Editing a nanobody against a DUF551 domain

An arginine sits in a loop of our target, a DUF551 domain-containing protein, offering a positive charge beside a stretch rich in methionine and phenylalanine. Our binder is a nanobody that meets this surface with its CDR loops and part of its framework. All structures and binding effects here are inferred by computation, not observed.

Target: MENRWIPVSEKMPEERDSMFAKFKGTSKWKEAMFEKISKDVLVTILFKQSLFVQSAHTVDGKWKNDLLKLGGKVVAWMPLPEPYKEK

Starting nanobody: QVQLVESGGGLVQTGDSLRLSCAASGRTSSIIAMGWFRQAPGKERELVAAIRWSSDSTYYADFAKGRFTISRDNAKNMLYLRMSSLKPEDTAVYYCAADVLQFYRGDDDEANYWGQGTQVTVSS

In silico complex, binder last:
């Protein structure tokens, strides 16, 4: 399947469960831990009228990246490719 | 890939204390949370405690609260479980586990890693 940018308005990256999530049952769990996390992906971030490509992932449906703390917005994503391998 | 190796298990008496250690190696910068599970013969594996790798956020199962303490040393890539006031019911194999951020499409990276386990036996 060919790589393409996926707008966040169309679809968010797939998340998996944390290995610890099926054992939740206390308020401390919700404050301390996470239930779901995505793989790391390439993201396009809109920040101050400019577009940047970085890597990021989601935790419980929310993007984690330092530019977001400064007012950036993830507008698209795509899967990371496999690393380059020499023949 | 992450490798986990537990140590510190053994035979102790009711009321004793014991500290389990777990050494992590490999792609340890990808670890997002770690924890301890245990499994007694004929029972399902159960979570004992978990900790986020970048903070002091912890979780304890009800049977562990007040008796067990999970901690970490990120510089040494070590996870610990200090167990006190041990009871025969705590007899089990204890497993270190790690939840890891995955990076690649077509992914060879496992998300979950386990140690081989260390036996804890608490006699009357």
């Amino acid at each position: 399947m060919e790589n393409r940018w996926i707008p966040v308005s169309e679809k968010m990256p797939e998340e998996r469960d944390s290995m610890f999530a099926k054992f939740k049952g206390t308020s401390k769990w919700k404050e301390a831990m996470f239930e779901k996390i995505s793989k790391d992906v390439l993201v396009t971030i809109l920040f101050k009228q400019s577009l940047f490509v970085q890597s990021a992932h989601t935790v419980d449906g929310k993007w984690k990246n330092d530019l977001l703390k400064l007012g950036g917005k993830v507008v698209a994503w795509m899967p990371l490719p496999e690393p380059y391998k020499e023949k | 890939q992450v490798q986990l190796v537990e140590s510190g298990g053994g035979l102790v008496q009711t009321g004793d204390s014991l500290r389990l250690s777990c050494a992590a190696s490999g792609r340890t910068s990808s670890i997002i949370a770690m924890g301890w599970f245990r499994q007694a013969p004929g029972k399902e594996r159960e979570l004992v405690a978990a900790i986020r790798w970048s903070s002091d956020s912890t979780y304890y199962a009800d049977f562990a609260k007040g008796r067990f303490t999970i901690s970490r040393d990120n510089a040494k890539n070590m996870l610990y479980l200090r167990m006190s006031s041990l009871k025969p019911e705590d007899t089990a194999v204890y497993y270190c586990a790690a939840d890891v951020l995955q990076f690649y499409r077509g992914d060879d990276d496992e998300a979950n890693y386990w140690g081989q386990g260390t036996q804890v036996t608490v006699s009357s």

Numbering runs sequentially along each chain, not by an antibody scheme. Each step edits the template, the best nanobody so far. Residues belong to the nanobody unless marked as the target's.

Problem: Does Q102Y/R105V, in CDR3, compromise binding relative to the template?

Solution: Yes, predicted binding falls sharply. Q102 hydrogen-bonds to target R16; tyrosine loses that bond but keeps the backbone pairing with target D40. V105 still lies against target P79 and adds a backbone bond to target L80. The lost arginine bond is a plausible cause, though neither edit is tested alone.

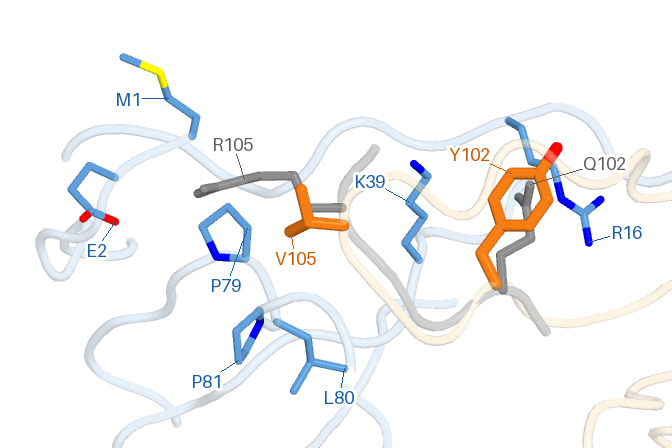
Q102Y/R105V near target R16, K39, P79 and L80, with old side chains gray, new ones orange and target residues blue. Each close-up shows one of several predicted models, with close polar atoms joined by dashes; the description keeps to bonds found in a majority of the models.

Problem: Should we prioritize A33G/T58V/Y104W, spanning all three CDRs?

Solution: No particular reason; predicted binding is about unchanged. Glycine gives up alanine's packing against target F20 and F34, while position 58 stays marginal. W104 keeps target P83, adds target E82 and bonds through its backbone to target K39. Gains and losses may cancel.

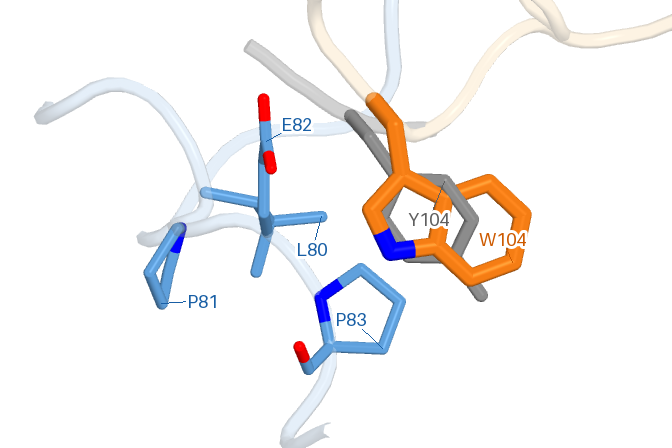
Y104W beside target L80, P81, E82 and P83.

Problem: What does G35L/D107E, in CDR1 and CDR3, do to affinity?

Solution: It leaves predicted affinity about the same. Leucine reaches target M19, but framework F37 and L47 lose target F20, so the added bulk seems only to redistribute packing. Position 107 hardly meets the target with either acid.

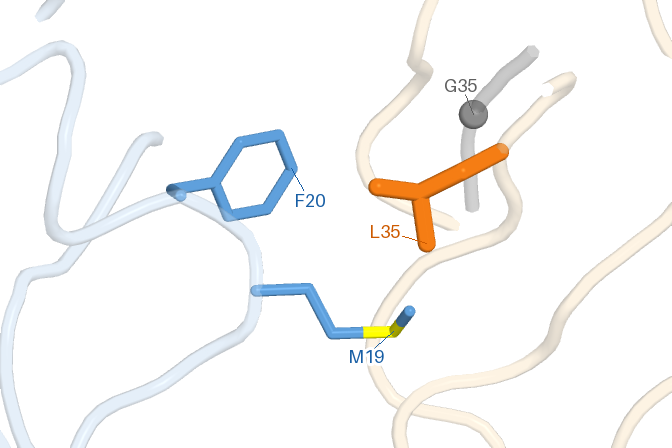
G35L beside target M19 and F20.

Problem: Does D99Y/F103L, in CDR3, compromise binding?

Solution: Yes, the prediction is weaker. D99 forms a salt bridge with target R16 and hydrogen-bonds to target S18 and the target's M19 backbone. Tyrosine trades these for packing that extends to target F34 and I37, and V100 loses its backbone bond to the arginine. Since L103 retains phenylalanine's partners, the missing charge is the likelier culprit.

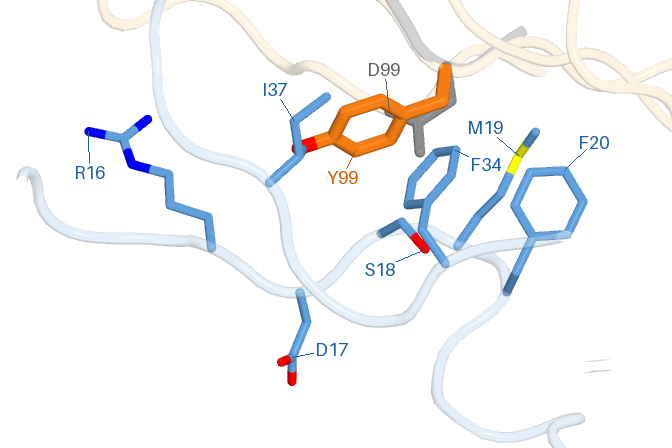
D99Y among target R16, S18, M19, F34 and I37.

Problem: Should we prioritize R105E/N112Y, also in CDR3?

Solution: Yes, predicted binding rises, and this becomes the template. Asparagine only packed against target M19. Y112 covers target S18 as well and hydrogen-bonds to the target backbone at D17 and S18, as suits a ring with a polar tip. E105 keeps arginine's contact with target P79, and Y104 gains target P81 and E82. Tyrosine offers the clearer explanation, but the charge reversal may contribute.

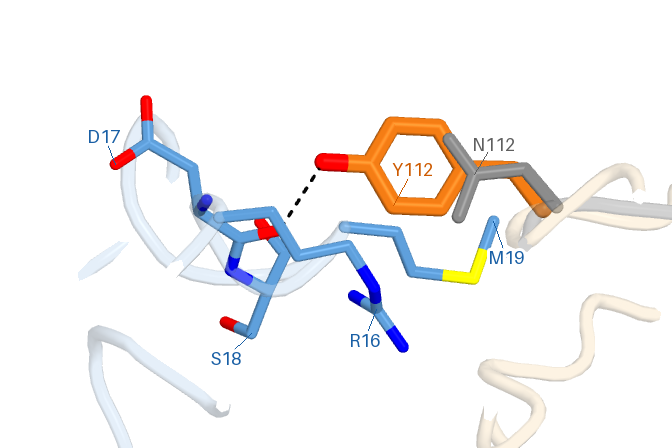
N112Y beside target D17, S18 and M19.

Problem: What does A98V/Q102D, in CDR3, do to affinity?

Solution: It lowers predicted affinity. Aspartate turns glutamine's hydrogen bond with target R16 into a salt bridge, and position 98 only grazes target M19 either way. The contacts do not explain the decline; an extra salt bridge is no guarantee.

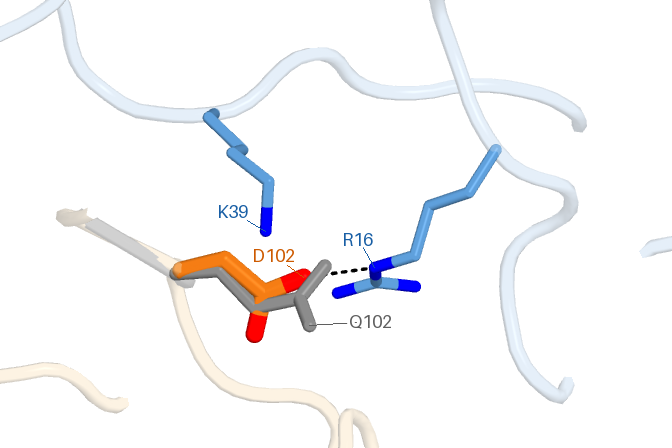
Q102D beside target R16 and K39.

Problem: Does D99N/Y104H/Y113D, in CDR3, compromise binding?

Solution: Yes, predicted binding drops steeply, with no reliable docked structure to inspect. Asparagine removes the charge facing target R16, histidine shrinks the ring lying along target L80 to P83, and aspartate adds a charge near target M19. Any of them could matter.

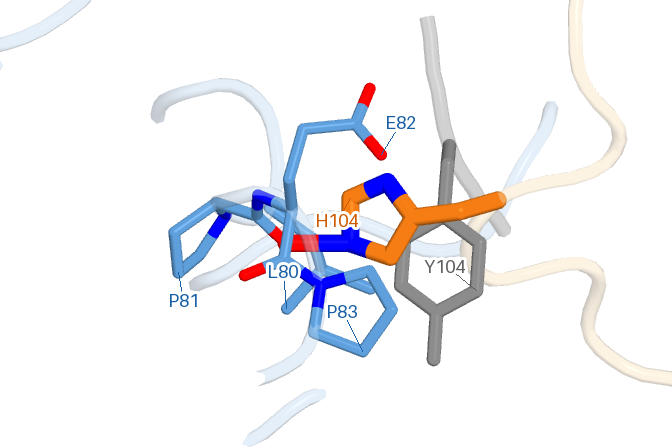
Y104H with target L80, P81, E82 and P83.

Problem: Should we prioritize D99T/Y112L, in CDR3?

Solution: No, predicted binding falls a long way, and the model cannot place the nanobody with confidence. Threonine cannot form a salt bridge with target R16, and leucine has no hydroxyl to offer the target's D17 and S18 backbone. Weakening two neighboring polar attachments may be too much.

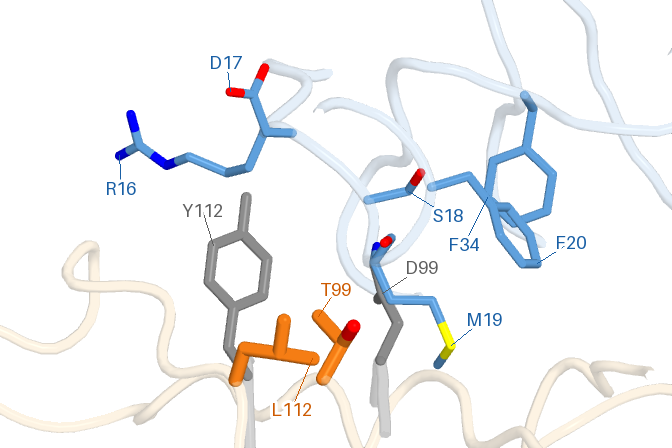
D99T/Y112L with target R16, D17, S18 and M19.

Problem: What does I32R/M34V/Q102W, in CDR1 and CDR3, do to affinity?

Solution: It reduces predicted affinity. Isoleucine packed against target F34 and I37, whereas arginine keeps only the latter. Position 34 remains peripheral. Tryptophan rests against target R16 without glutamine's hydrogen bond. Both a hydrophobic and a polar contact go, and either loss could be responsible.

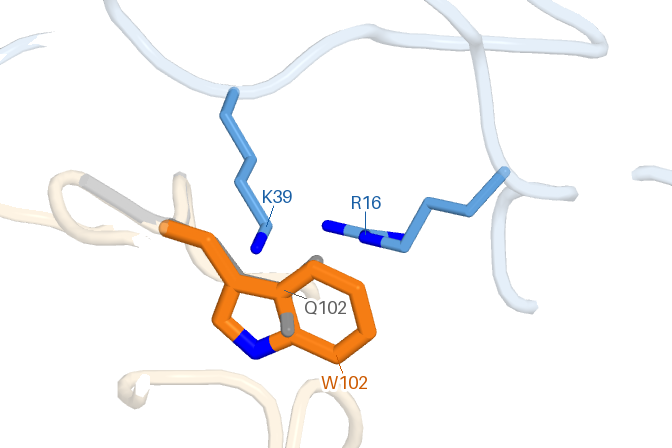
Q102W beside target R16 and K39.

Problem: Does F103L/Y104A/Y112K, in CDR3, compromise binding?

Solution: Yes, it is expected to weaken it. L103 loses target L80, and alanine scarcely reaches the proline-rich stretch that Y104 covered. K112 keeps the bond to the target's D17 backbone but brings a positive charge close to target R16. Lost packing and repulsion may both count.

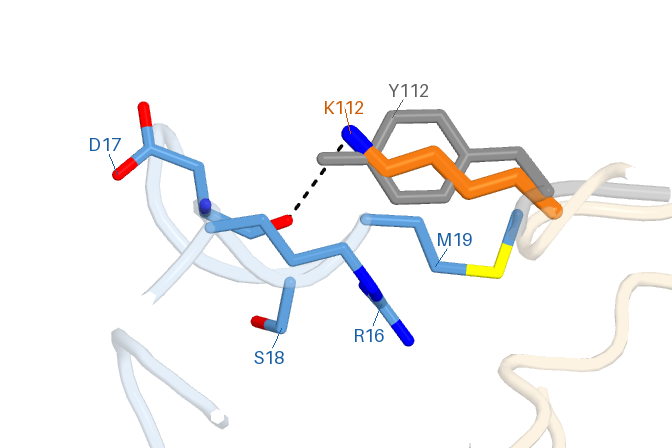
Y112K beside target R16, D17, S18 and M19.

Problem: Should we prioritize Y59I/D99E, in CDR2 and CDR3?

Solution: Nothing argues for it; predicted binding holds level. Isoleucine takes over tyrosine's contact with target W29. Glutamate preserves the salt bridge with target R16 and reaches target F20 and F34, although Y112 loses target S18. Position 99 apparently accepts a longer side chain that keeps the charge.

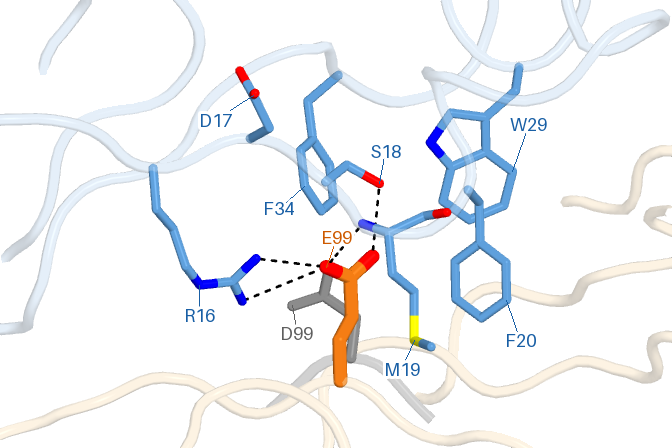
D99E among target R16, S18, M19, F20 and F34.

Problem: What does G106Q/Y112R, in CDR3, do to affinity?

Solution: It lowers predicted affinity greatly. Glutamine loses glycine's backbone bond to target E82. R112 keeps target M19 and the bond to the target's S18 backbone, but loses tyrosine's bond to target D17 and its packing on the serine. CDR3 seems to loosen in two places.

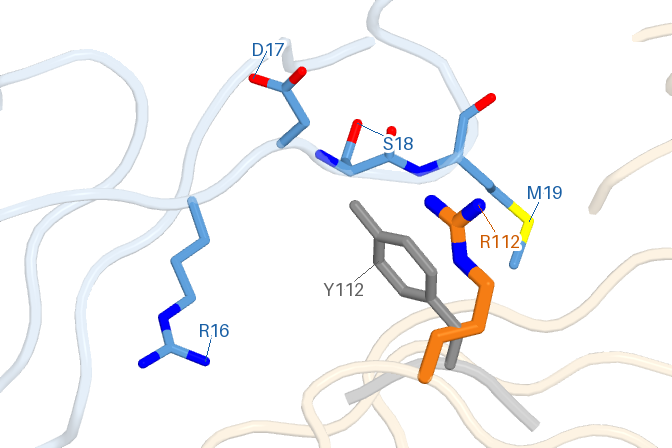
Y112R beside target R16, D17, S18 and M19.

Problem: Does D99E/L101A, in CDR3, compromise binding?

Solution: Yes, severely, in the prediction. E99 again holds the salt bridge with target R16. Leucine packed against target D40 and H57, while alanine only brushes the aspartate. Because D99E was tolerated alongside Y59I, suspicion falls on the missing bulk of L101.

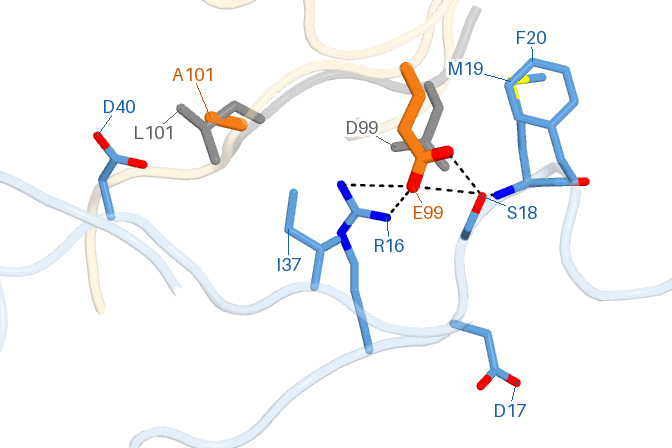
D99E/L101A near target R16, M19 and D40.

Problem: Should we prioritize D99S/Q102Y, in CDR3?

Solution: No, predicted binding is far poorer, and no trustworthy arrangement of the complex emerges. The edits replace both side chains that bond to target R16. That fits the earlier steps, though we have no new contacts to confirm it.

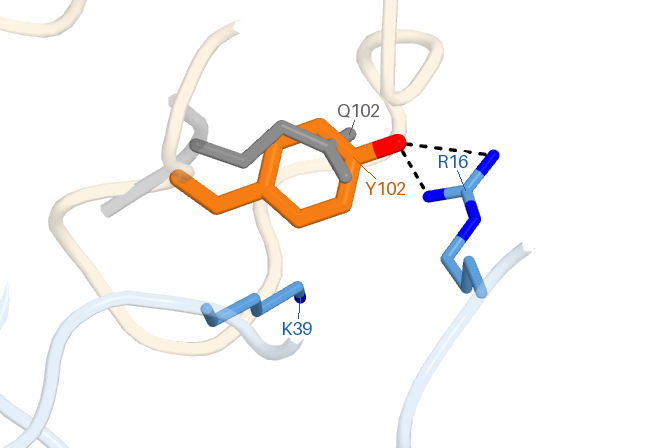
Q102Y with target R16 and K39.

Problem: What does Y59F/G106F, in CDR2 and CDR3, do to affinity?

Solution: It leaves predicted affinity roughly unchanged. F59 still meets target W29, so tyrosine's hydroxyl looks dispensable. F106 retains the backbone bond to target E82, suggesting that size alone was not the trouble with glutamine there.

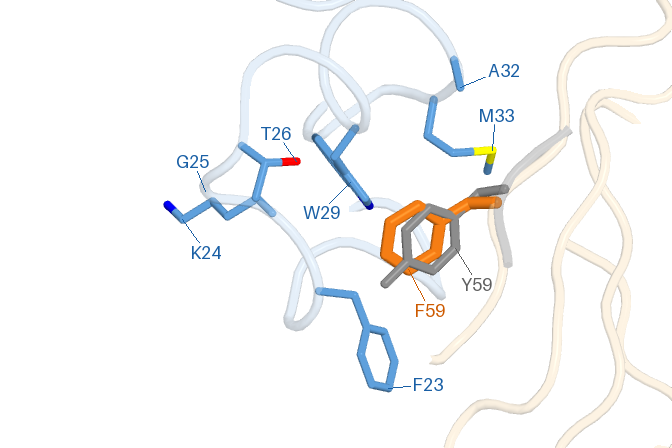
Y59F near target T26, W29 and M33.

Problem: Does I32L/F103Y/G106S, in CDR1 and CDR3, compromise binding?

Solution: No, it is a predicted improvement and becomes the template. L32 keeps target F34 and I37, and Y103 keeps target D40 and L80. Serine preserves the backbone bond to target E82 and adds a side-chain hydrogen bond, a natural match of hydroxyl and acid. That may explain the gain, though no variant isolates it.

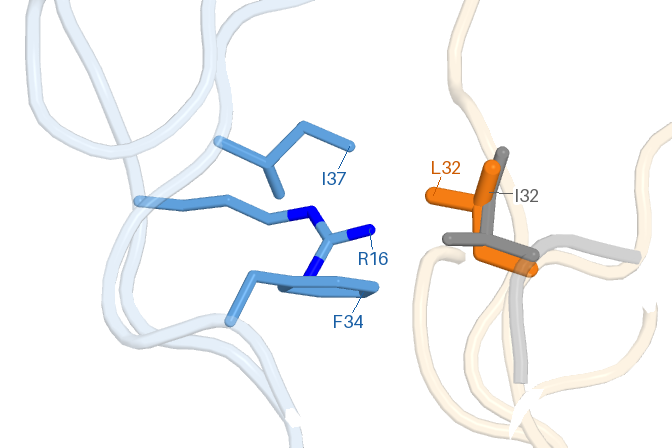
I32L near target F34 and I37.

The best design overall carries I32L/F103Y/R105E/G106S/N112Y. It is predicted to bind better than the start, with moderate confidence in its interface.

Final nanobody: QVQLVESGGGLVQTGDSLRLSCAASGRTSSILAMGWFRQAPGKERELVAAIRWSSDSTYYADFAKGRFTISRDNAKNMLYLRMSSLKPEDTAVYYCAADVLQYYESDDDEAYYWGQGTQVTVSS

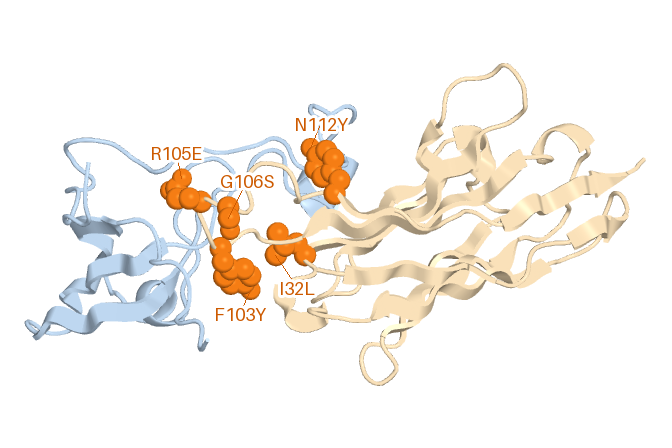
The final complex, with the target pale blue, the nanobody pale orange and the side chains that differ from the start as orange spheres.

What, then, does this target want? The predictions favor an acid at 99, aspartate or glutamate, and glutamine at 102, both facing target R16. They favor leucine's bulk at 101 against target D40 and H57, and tyrosine at 112, covering target M19 while bonding to the nearby backbone. Along target L80 to P83, they favor aromatic rings at 103 and 104, and a residue at 106 that keeps the backbone bond to target E82, with serine in the best design. Leucine or isoleucine at 32 suits target F34 and I37, while framework F37, L47 and W114, never edited, cover the target's M19, F20 and F23 patch.

The predictions discourage removing the charge at 99, putting an aromatic or aspartate at 102, trimming 101 or 104 to alanine, and placing a positive charge at 32 or 112. Since edits always came in groups, each preference remains an inference.